# Designing a minibinder against a YaaL family protein

A phenylalanine near the end of a helix marks the site considered here, on a YaaL family protein from Xylanivirga thermophila. Isoleucines and a tryptophan share this mostly helical surface with acidic and basic side chains. The binder was a helical protein of 92 residues.

Target sequence: MQRSIASILNNIKDGFKLDIKDAGREEYDDETLDFLDEIKQAREEWIAAQNFFENATDPDLIDYAIYRIEATRRRYMYLIKQAKKADLEDKFILIQ

Starting binder: MLSEEERRRRLRAISLEYVKKFLEAAEGLFEAYGGVENVPISEGFAFADSFLESYREELSEEEAEEVRKAIDRAFLYSKTGLLEGYLESLRR

Folding the sequences together gives this model.
């Protein structure tokens, strides 16, 4: 049985009220775990871009750092949007 | 029909207008932290998101996208003391 990506991300977004160990790893297939890892990596890259910006002093590096923050934020927000979309679709299925 | 150059000038003009509105609206936030340099990036971005949502009905989709990018840039350039150069780029 495959759980929705949005359901998993809801647990993460809300501070995950249930331990993943308690939910059982058998409930998440490899594709879902890969997607969660992609989101985690995108968030880490966005944070790293922010840290680079805060340490940049050369105006040319500051321009680069600002563009890097924009790019990493956009990718992270896109992945979060895909996760929210999937969660809403699963909720509609459950109502029927 | 607008040329590509004229379209860009229009979008920059709109962006400049809303950057000024944003900076005025964010004045209290900046003061609460003792200056824009001390505002966490995440909090500045969250404030920018809320600010832009309050103007959603006044901007087309394209305008809102360009204004959002301009506001984020203005906030970040403010933190480094490079805001004036960025604002000048919007006036062209």
């Amino acid at each position: 049985m495959q759980r929705s990506i949005a359901s998993i991300l809801n647990n993460i977004k809300d501070g995950f009220k249930l331990d993943i160990k308690d939910a059982g790893r058998e409930e998440y297939d490899d594709e879902t775990l890969d997607f969660l890892d992609e989101i985690k990596q995108a968030r880490e890259e966005w944070i790293a871009a922010q840290n680079f910006f805060e340490n940049a002093t050369d105006p040319d590096l500051i321009d680069y750092a600002i563009y890097r923050i924009e790019a990493t934020r956009r990718r992270y927000m896109y992945l979060i949007k895909q996760a929210k979309k999937a969660d809403l679709e699963d909720k509609f299925i459950l109502i029927q | 029909m607008l040329s590509e150059e004229e379209r860009r000038r229009r979008l920059r003009a709109i962006s400049l207008e809303y950057v000024k509105k944003f900076l005025e609206a964010a004045e209290g936030l900046f003061e609460a932290y003792g200056g824009v340099e001390n505002v966490p990036i995440s909090e500045g971005f969250a404030f920018a998101d809320s600010f832009l949502e309050s103007y959603r009905e006044e901007l087309s989709e394209e305008e809102a996208e360009e204004v959002r990018k301009a506001i984020d840039r203005a906030f970040l350039y403010s933190k480094t003391g490079l805001l004036e150069g960025y604002l000048e780029s919007l006036r062209r």

All structures and binding changes below were computed by a prediction model, not measured. Each variant was built on, and compared with, the best design so far, called the incumbent. Mutations always refer to the binder.

## 1. K20L

Lys20, in the binder's first helix, had no steady contact with the target. The result of K20L: no change in predicted binding. Leucine made no lasting contact either, which probably explains the indifference, and the starting design remained the incumbent.

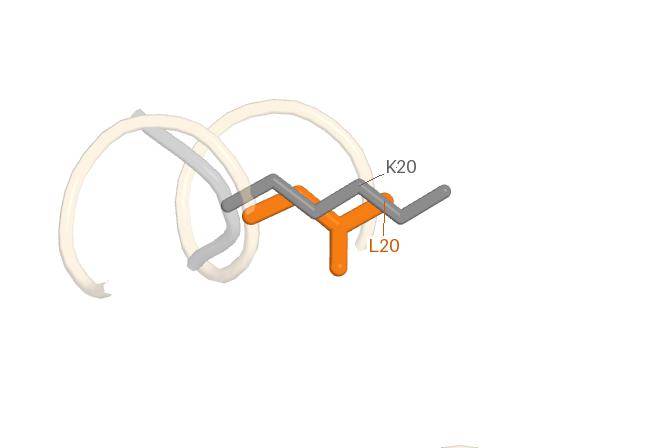
K20L, with no target residue near enough to draw; in close-ups the old side chain is gray, the new one orange and target residues blue. Here and below, any dashes link polar atoms that lie close in one sampled model; the text goes by what most predictions agree on, which may be fewer bonds.

## 2. R68E and L76I

In the binder's third helix, Arg68 sat near the like charge of target Arg73, while Leu76 lay against target Phe53, Ile66 and Ile69. Together, R68E and L76I seemed to hurt predicted binding badly. The model found no reliable bound arrangement, and both were dropped. Glutamate should suit a nearby arginine, so suspicion fell on isoleucine's altered shape, though neither mutation was isolated.

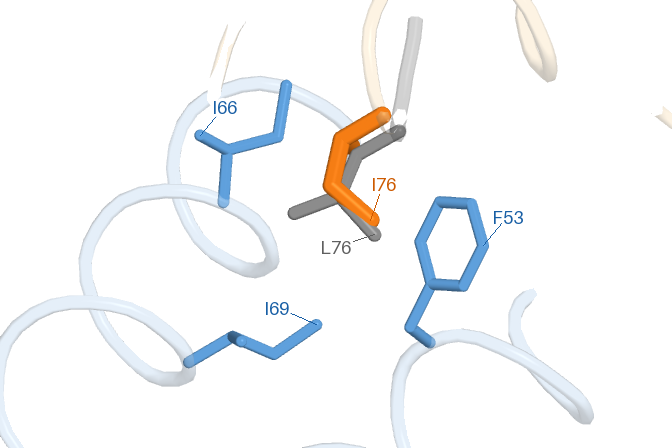
L76I with target Phe53, Ile66 and Ile69.

## 3. L76V

This variant changed only Leu76, the binder residue resting on target Phe53, Ile66 and Ile69. With L76V, the complex was predicted to be far less stable. No convincing docking emerged, and leucine stayed. Valine is shorter and branches at the beta carbon, next to the backbone, so it probably could not span this hydrophobic patch.

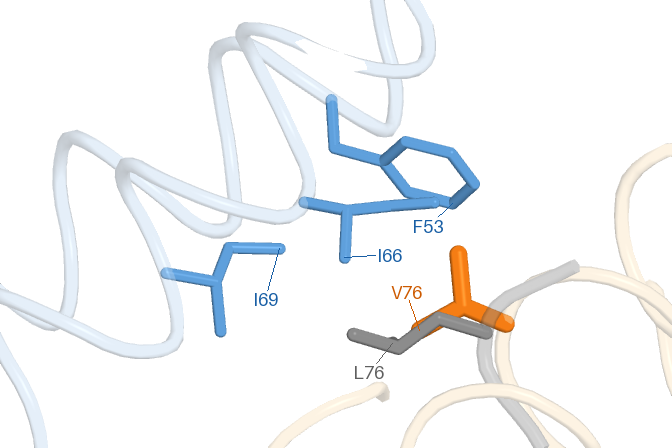
L76V with target Phe53, Ile66 and Ile69.

## 4. F45L and L76I

Phe45, in the binder's second helix, touched target Trp46, Ile69 and Arg73, and Leu76 covered the adjoining hydrophobic patch. The F45L/L76I form was predicted to grip the target far less tightly. It could not be placed with confidence and was discarded. Every failure so far had put a beta-branched residue at 76, although a cost from F45L could not be excluded here.

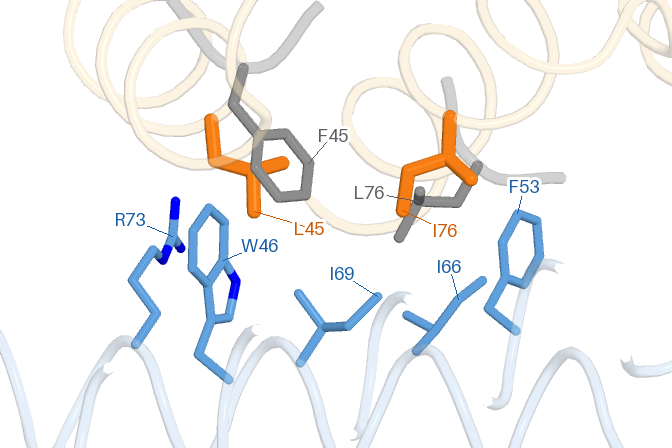
F45L and L76I with target Trp46, Phe53, Ile66, Ile69 and Arg73.

## 5. I41K and Y77K

Binder Ile41, in the second helix, leaned on target Gln50 and Phe53. Binder Tyr77, in the third, hydrogen-bonded to target Asp63 and touched both it and Ile66. The call for I41K with Y77K: predicted binding was sharply down. With no dependable complex to inspect, the blame could not be divided. Either lysine may have forced a charge onto a nonpolar surface, and neither was kept.

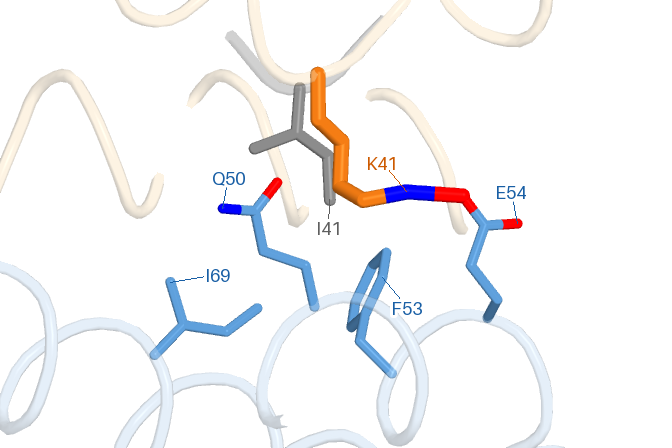
I41K with target Gln50, Phe53, Glu54 and Ile69.

## 6. S42E

Ser42, in the binder's second helix, made no persistent contact with the target. The result of S42E: a better binder, by prediction. Glutamate formed a salt bridge with target Arg43, hydrogen-bonded to Gln50 and lay along Trp46 and Gln50. Binder Ile41 also gained contact with target Glu54. The longer, acidic side chain apparently reached partners that serine could not, and this variant became the incumbent.

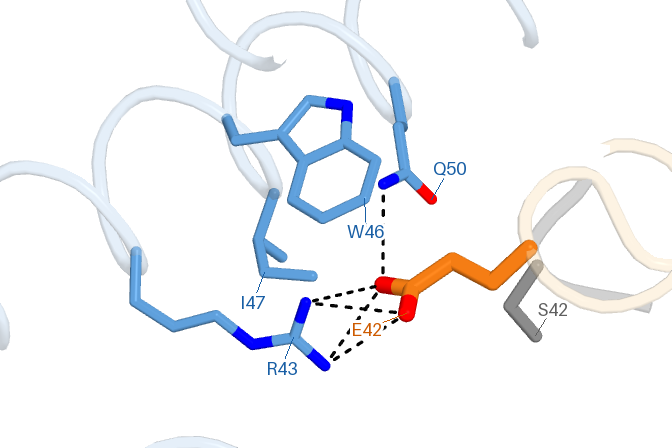
S42E with target Arg43, Trp46, Ile47 and Gln50.

## 7. F45K and L82W

Binder Phe45 contacted target Trp46, Ile69 and Arg73, while Leu82, in the fourth helix, touched target Ile62. In the model, F45K with L82W appeared to damage binding severely. No trustworthy binding mode was found, and the pair was rejected. Lysine may have been repelled by target Arg73, or tryptophan may have been too bulky beside Ile62.

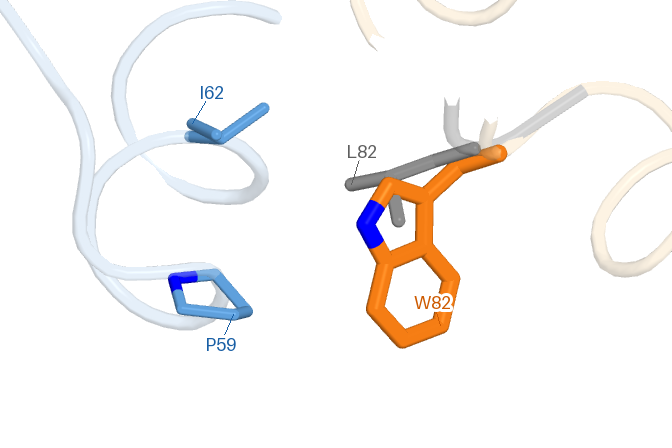
L82W laid onto the earlier design's pose, with target Pro59 and Ile62.

## 8. K79M and L82R

Lys79, late in the binder's third helix, rested on target Phe53, and binder Leu82 on target Ile62. Given K79M and L82R, the complex was expected to be less stable. Methionine still touched Phe53, while arginine met target Pro59 and Ile62 and formed a salt bridge with Asp63. These contacts did not explain the decline, and the incumbent stood. An added salt bridge was no guarantee of a better prediction.

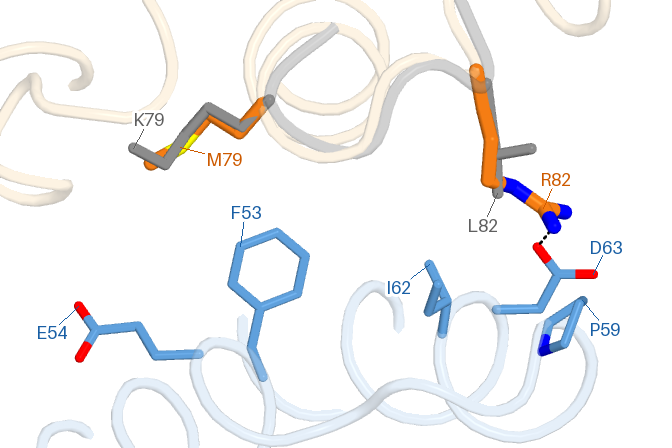
K79M and L82R with target Phe53, Glu54, Pro59, Ile62 and Asp63.

## 9. F45L and T80K

Binder Phe45 lay against target Trp46, Ile69 and Arg73. Thr80, at the end of the binder's third helix, touched target Phe53 and Ile62. The F45L/T80K form gripped the target more tightly in the prediction, and became the incumbent.

Leu45 retained contact only with target Arg73. Lys80 ran alongside target Phe53, Glu54 and Ile62 and hydrogen-bonded to the backbone of Phe53, Glu54 and Ala56, while binder Lys79 gained a salt bridge to Glu54. The target's helix gives way to a loop here, and lysine suits the free carbonyls at such a helix end. That was a plausible source of the gain, but neither mutation was tested alone. Since leucine was acceptable at 45, L76I became the likelier culprit in variant 4.

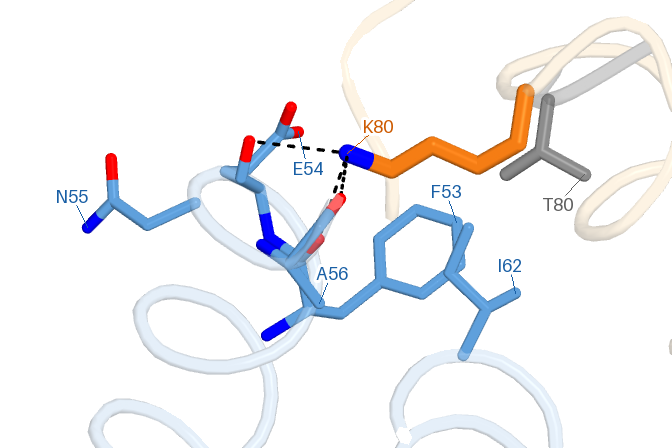
T80K with target Phe53, Glu54, Asn55, Ala56 and Ile62.

## 10. R68A

Binder Arg68 still stood close to the positive charge of target Arg73. The call for R68A: predicted binding was flat. Alanine had no regular partner on the target and was not adopted. Any repulsion had probably been weak, perhaps because binder Asp49 and Asp72 already paired with that target arginine.

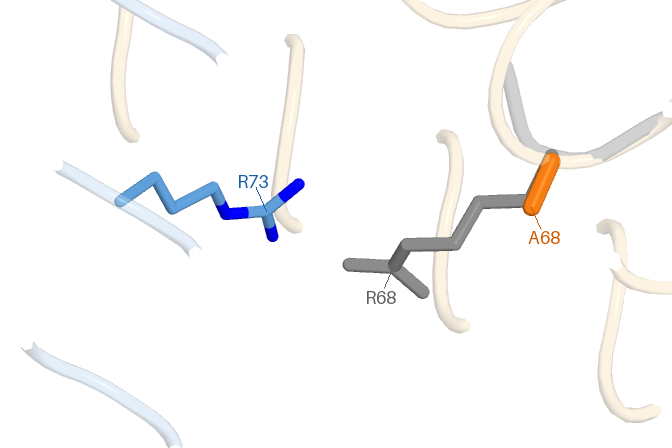
R68A with target Arg73.

## 11. R68V and L82I

Binder Arg68 neighboured target Arg73, and binder Leu82 touched target Ile62. The result of R68V with L82I: essentially no change in computed binding. Valine made no steady contact, isoleucine kept the contact with Ile62, and the salt bridge from binder Glu65 to target Arg74 disappeared. Position 82 seemed to accept a similar hydrophobic residue, but neither mutation was carried forward.

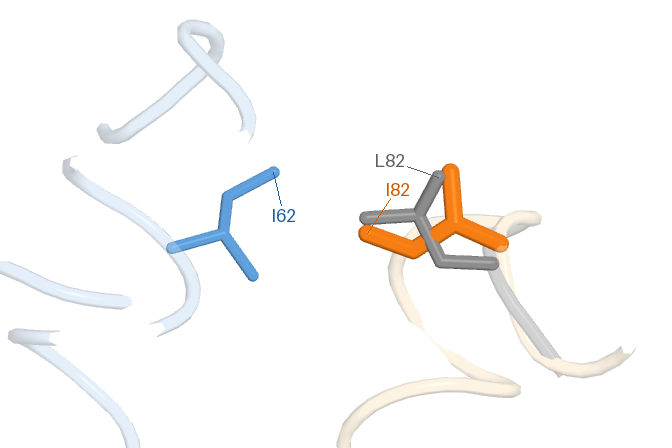
L82I with target Ile62.

## 12. R8E

Arg8, in the binder's first helix, did not consistently touch the target. R8E seemed not to matter for predicted binding. Glutamate also stayed clear of the target, so the charge reversal was presumably too remote to count, and the incumbent stood.

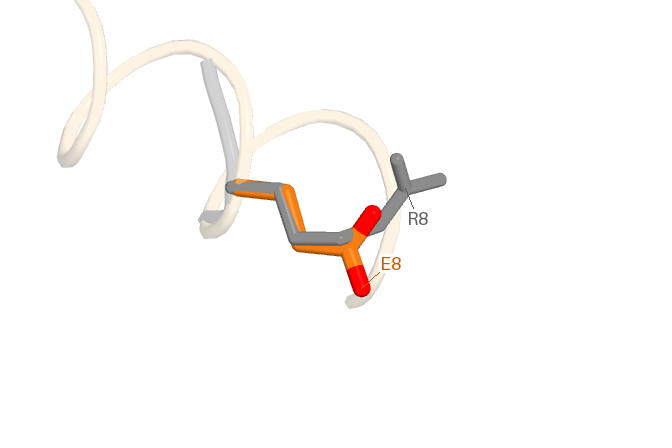
R8E, with no target residue close enough to draw.

## 13. L76A and K80L

Binder Leu76 covered target Phe53, Ile66 and Ile69. Binder Lys80 bonded to the backbone at the target's helix end and touched Phe53, Glu54 and Ile62. Once the binder acquired L76A and K80L, the modelled complex was much less stable. The model offered no credible placement, and both were rejected. Alanine would leave the hydrophobic patch largely uncovered, and a leucine side chain cannot donate hydrogen bonds; either loss might have sufficed.

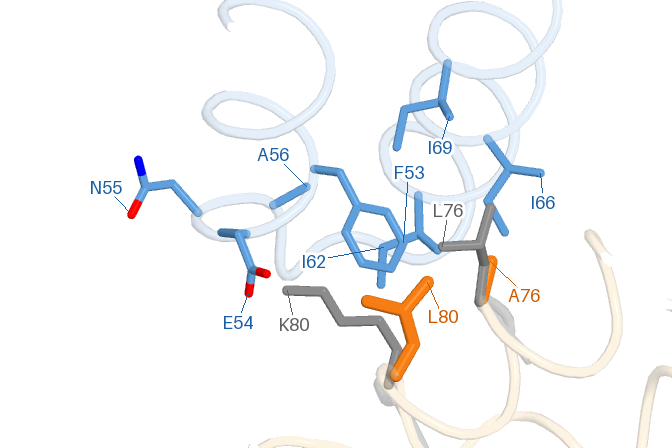
L76A and K80L laid onto the earlier design's pose, with target Phe53, Glu54, Asn55, Ala56, Ile62, Ile66 and Ile69.

## 14. R68W and R73H

Binder Arg68 lay near target Arg73, while the binder's own Arg73, in its third helix, lay against target Glu70 in a salt bridge. The R68W/R73H form was predicted to hold the target about as tightly as the incumbent. Tryptophan rested on target Arg74, and histidine touched target Ile66 and Tyr67 and hydrogen-bonded to Glu70. Binder Lys79 lost its salt bridge to target Glu54. Gains and losses may have cancelled, and the pair was not kept.

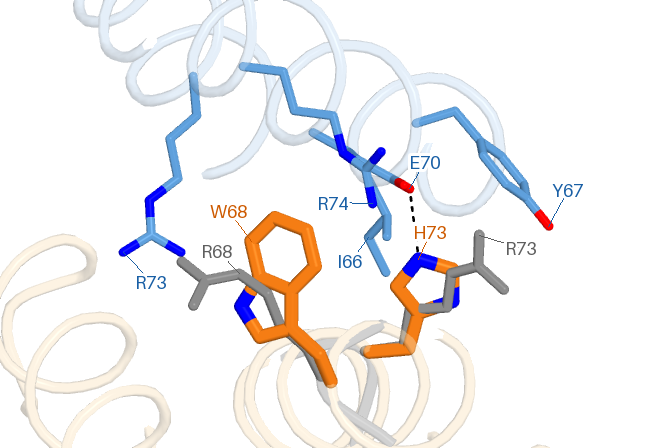
R68W and R73H with target Ile66, Tyr67, Glu70, Arg73 and Arg74.

## 15. K79V and K80V

Binder Lys79 touched target Phe53 and paired with Glu54, while binder Lys80 bonded to the nearby target backbone. The call for K79V with K80V: computed binding was steeply down. The bound arrangement became uncertain, and both lysines stayed. Valines lack their reach and charge and favor helices less, so several causes were possible, and neither position could be singled out.

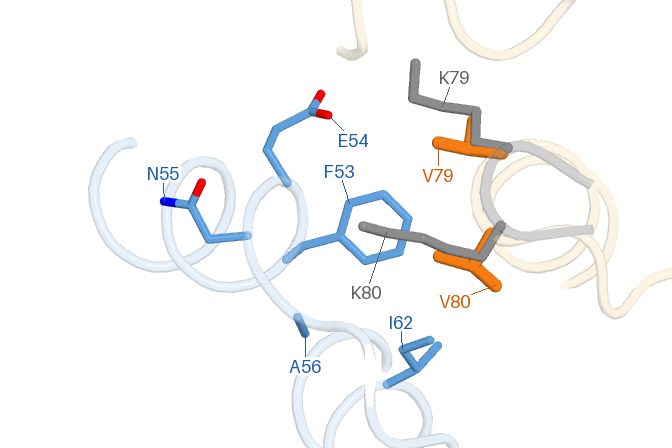
K79V and K80V laid onto the earlier design's pose, with target Phe53, Glu54, Asn55, Ala56 and Ile62.

## 16. L29F

Leu29, in the binder's first helix, had no lasting contact with the target. The result of L29F: no appreciable change in predicted binding. The ring found no target partner either, so its extra bulk probably offered the interface nothing, and leucine was retained.

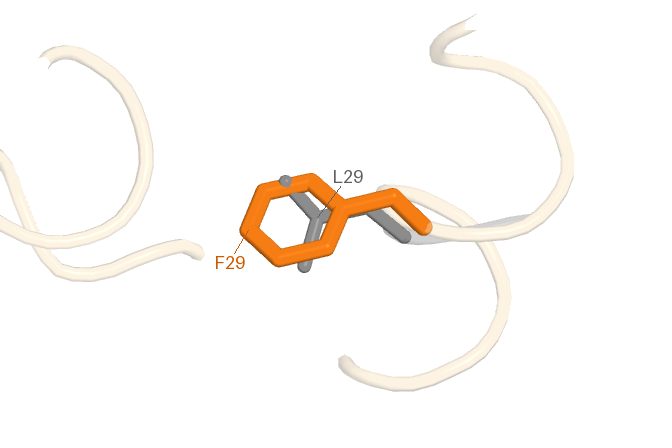
L29F, with no target residue within drawing range.

## 17. K21A

Lys21, also in the binder's first helix, lacked a steady target partner. K21A appeared to make little difference to modelled binding. Alanine likewise made no contact. Binder Lys80 stopped lying against target Glu54, a distant shift with no evident cause or cost. The incumbent was unchanged.

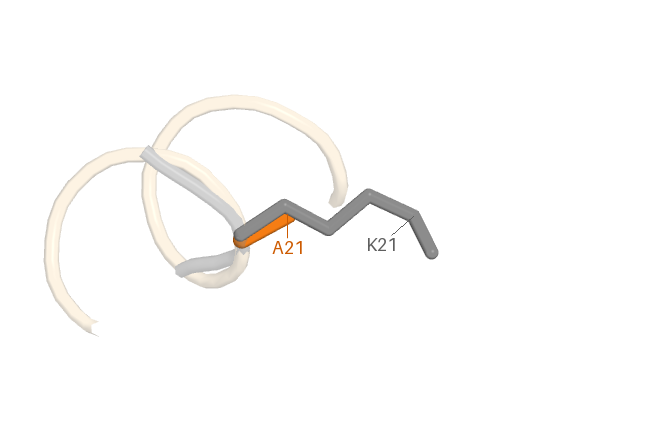
K21A, with no target residue near enough to be shown.

## 18. L76M

Binder Leu76 sat on the patch formed by target Phe53, Ile66 and Ile69. With L76M, the complex was predicted to be about as stable as before. Methionine reached the same residues but did not displace leucine. Both are long and unbranched at the beta carbon, unlike the isoleucine and valine in failed variants, while alanine is much shorter. The patch therefore seemed to select for reach and shape as well as hydrophobicity.

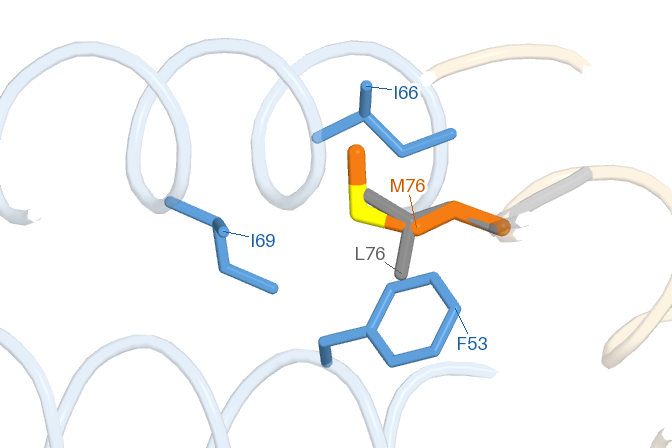
L76M with target Phe53, Ile66 and Ile69.

## 19. R73H

Binder Arg73, which touched target Glu70 and formed a salt bridge with it, was now changed alone. The R73H form gripped the target about as tightly in the model. Histidine again hydrogen-bonded to Glu70 and lay against target Ile66 and Tyr67, which may have compensated for the lost salt bridge. The incumbent kept its arginine.

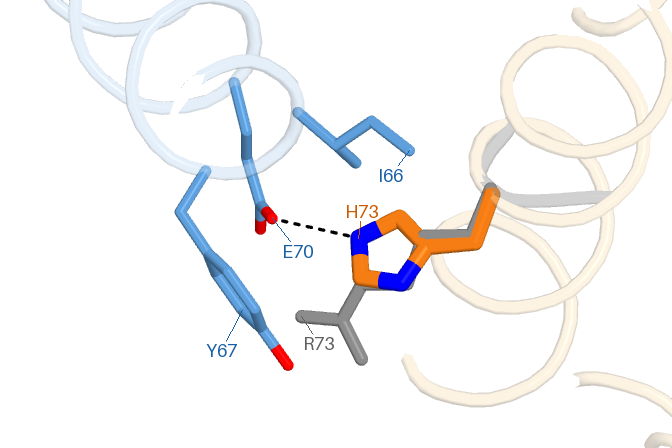
R73H with target Ile66, Tyr67 and Glu70.

## What this target wants from a binder

The best design was variant 9, carrying S42E, F45L and T80K. Its interface was modelled with confidence, and it was predicted to bind far better than the starting design.

Final binder: MLSEEERRRRLRAISLEYVKKFLEAAEGLFEAYGGVENVPIEEGLAFADSFLESYREELSEEEAEEVRKAIDRAFLYSKKGLLEGYLESLRR

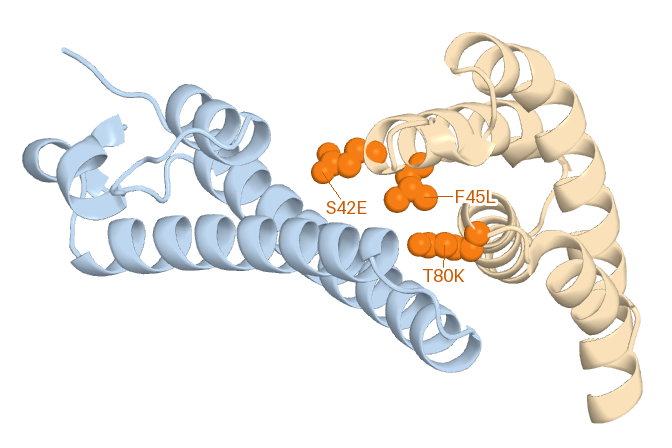
The final complex, with the target pale blue, the binder pale orange and side chains that differ from the start as orange spheres.

The predictions favored an interface built around target Phe53, Ile66 and Ile69, covered by leucine or methionine at binder position 76. They also favored keeping binder Ile41 and Tyr77, although these were only replaced together. Leucine or isoleucine at 82 suited target Ile62, and both phenylalanine and leucine were workable at 45.

Around that core, the predictions favored long polar side chains with well-placed partners: glutamate at 42 for target Arg43 and Gln50, and probably lysine at 80 for the backbone at the helix end, with Lys79 beside it facing target Phe53 and Glu54. Arginine or histidine at 73 served target Glu70. Binder Asp49 and Asp72 paired with target Arg73 but were never tested. Position 68 was permissive, and the first-helix positions tried made little difference.

The clearest thing to avoid was a short or beta-branched residue at 76. On evidence from paired mutations only, the predictions also argued against lysine at 41, 45 or 77, tryptophan or arginine at 82, and nonpolar replacements for the lysines at 79 and 80.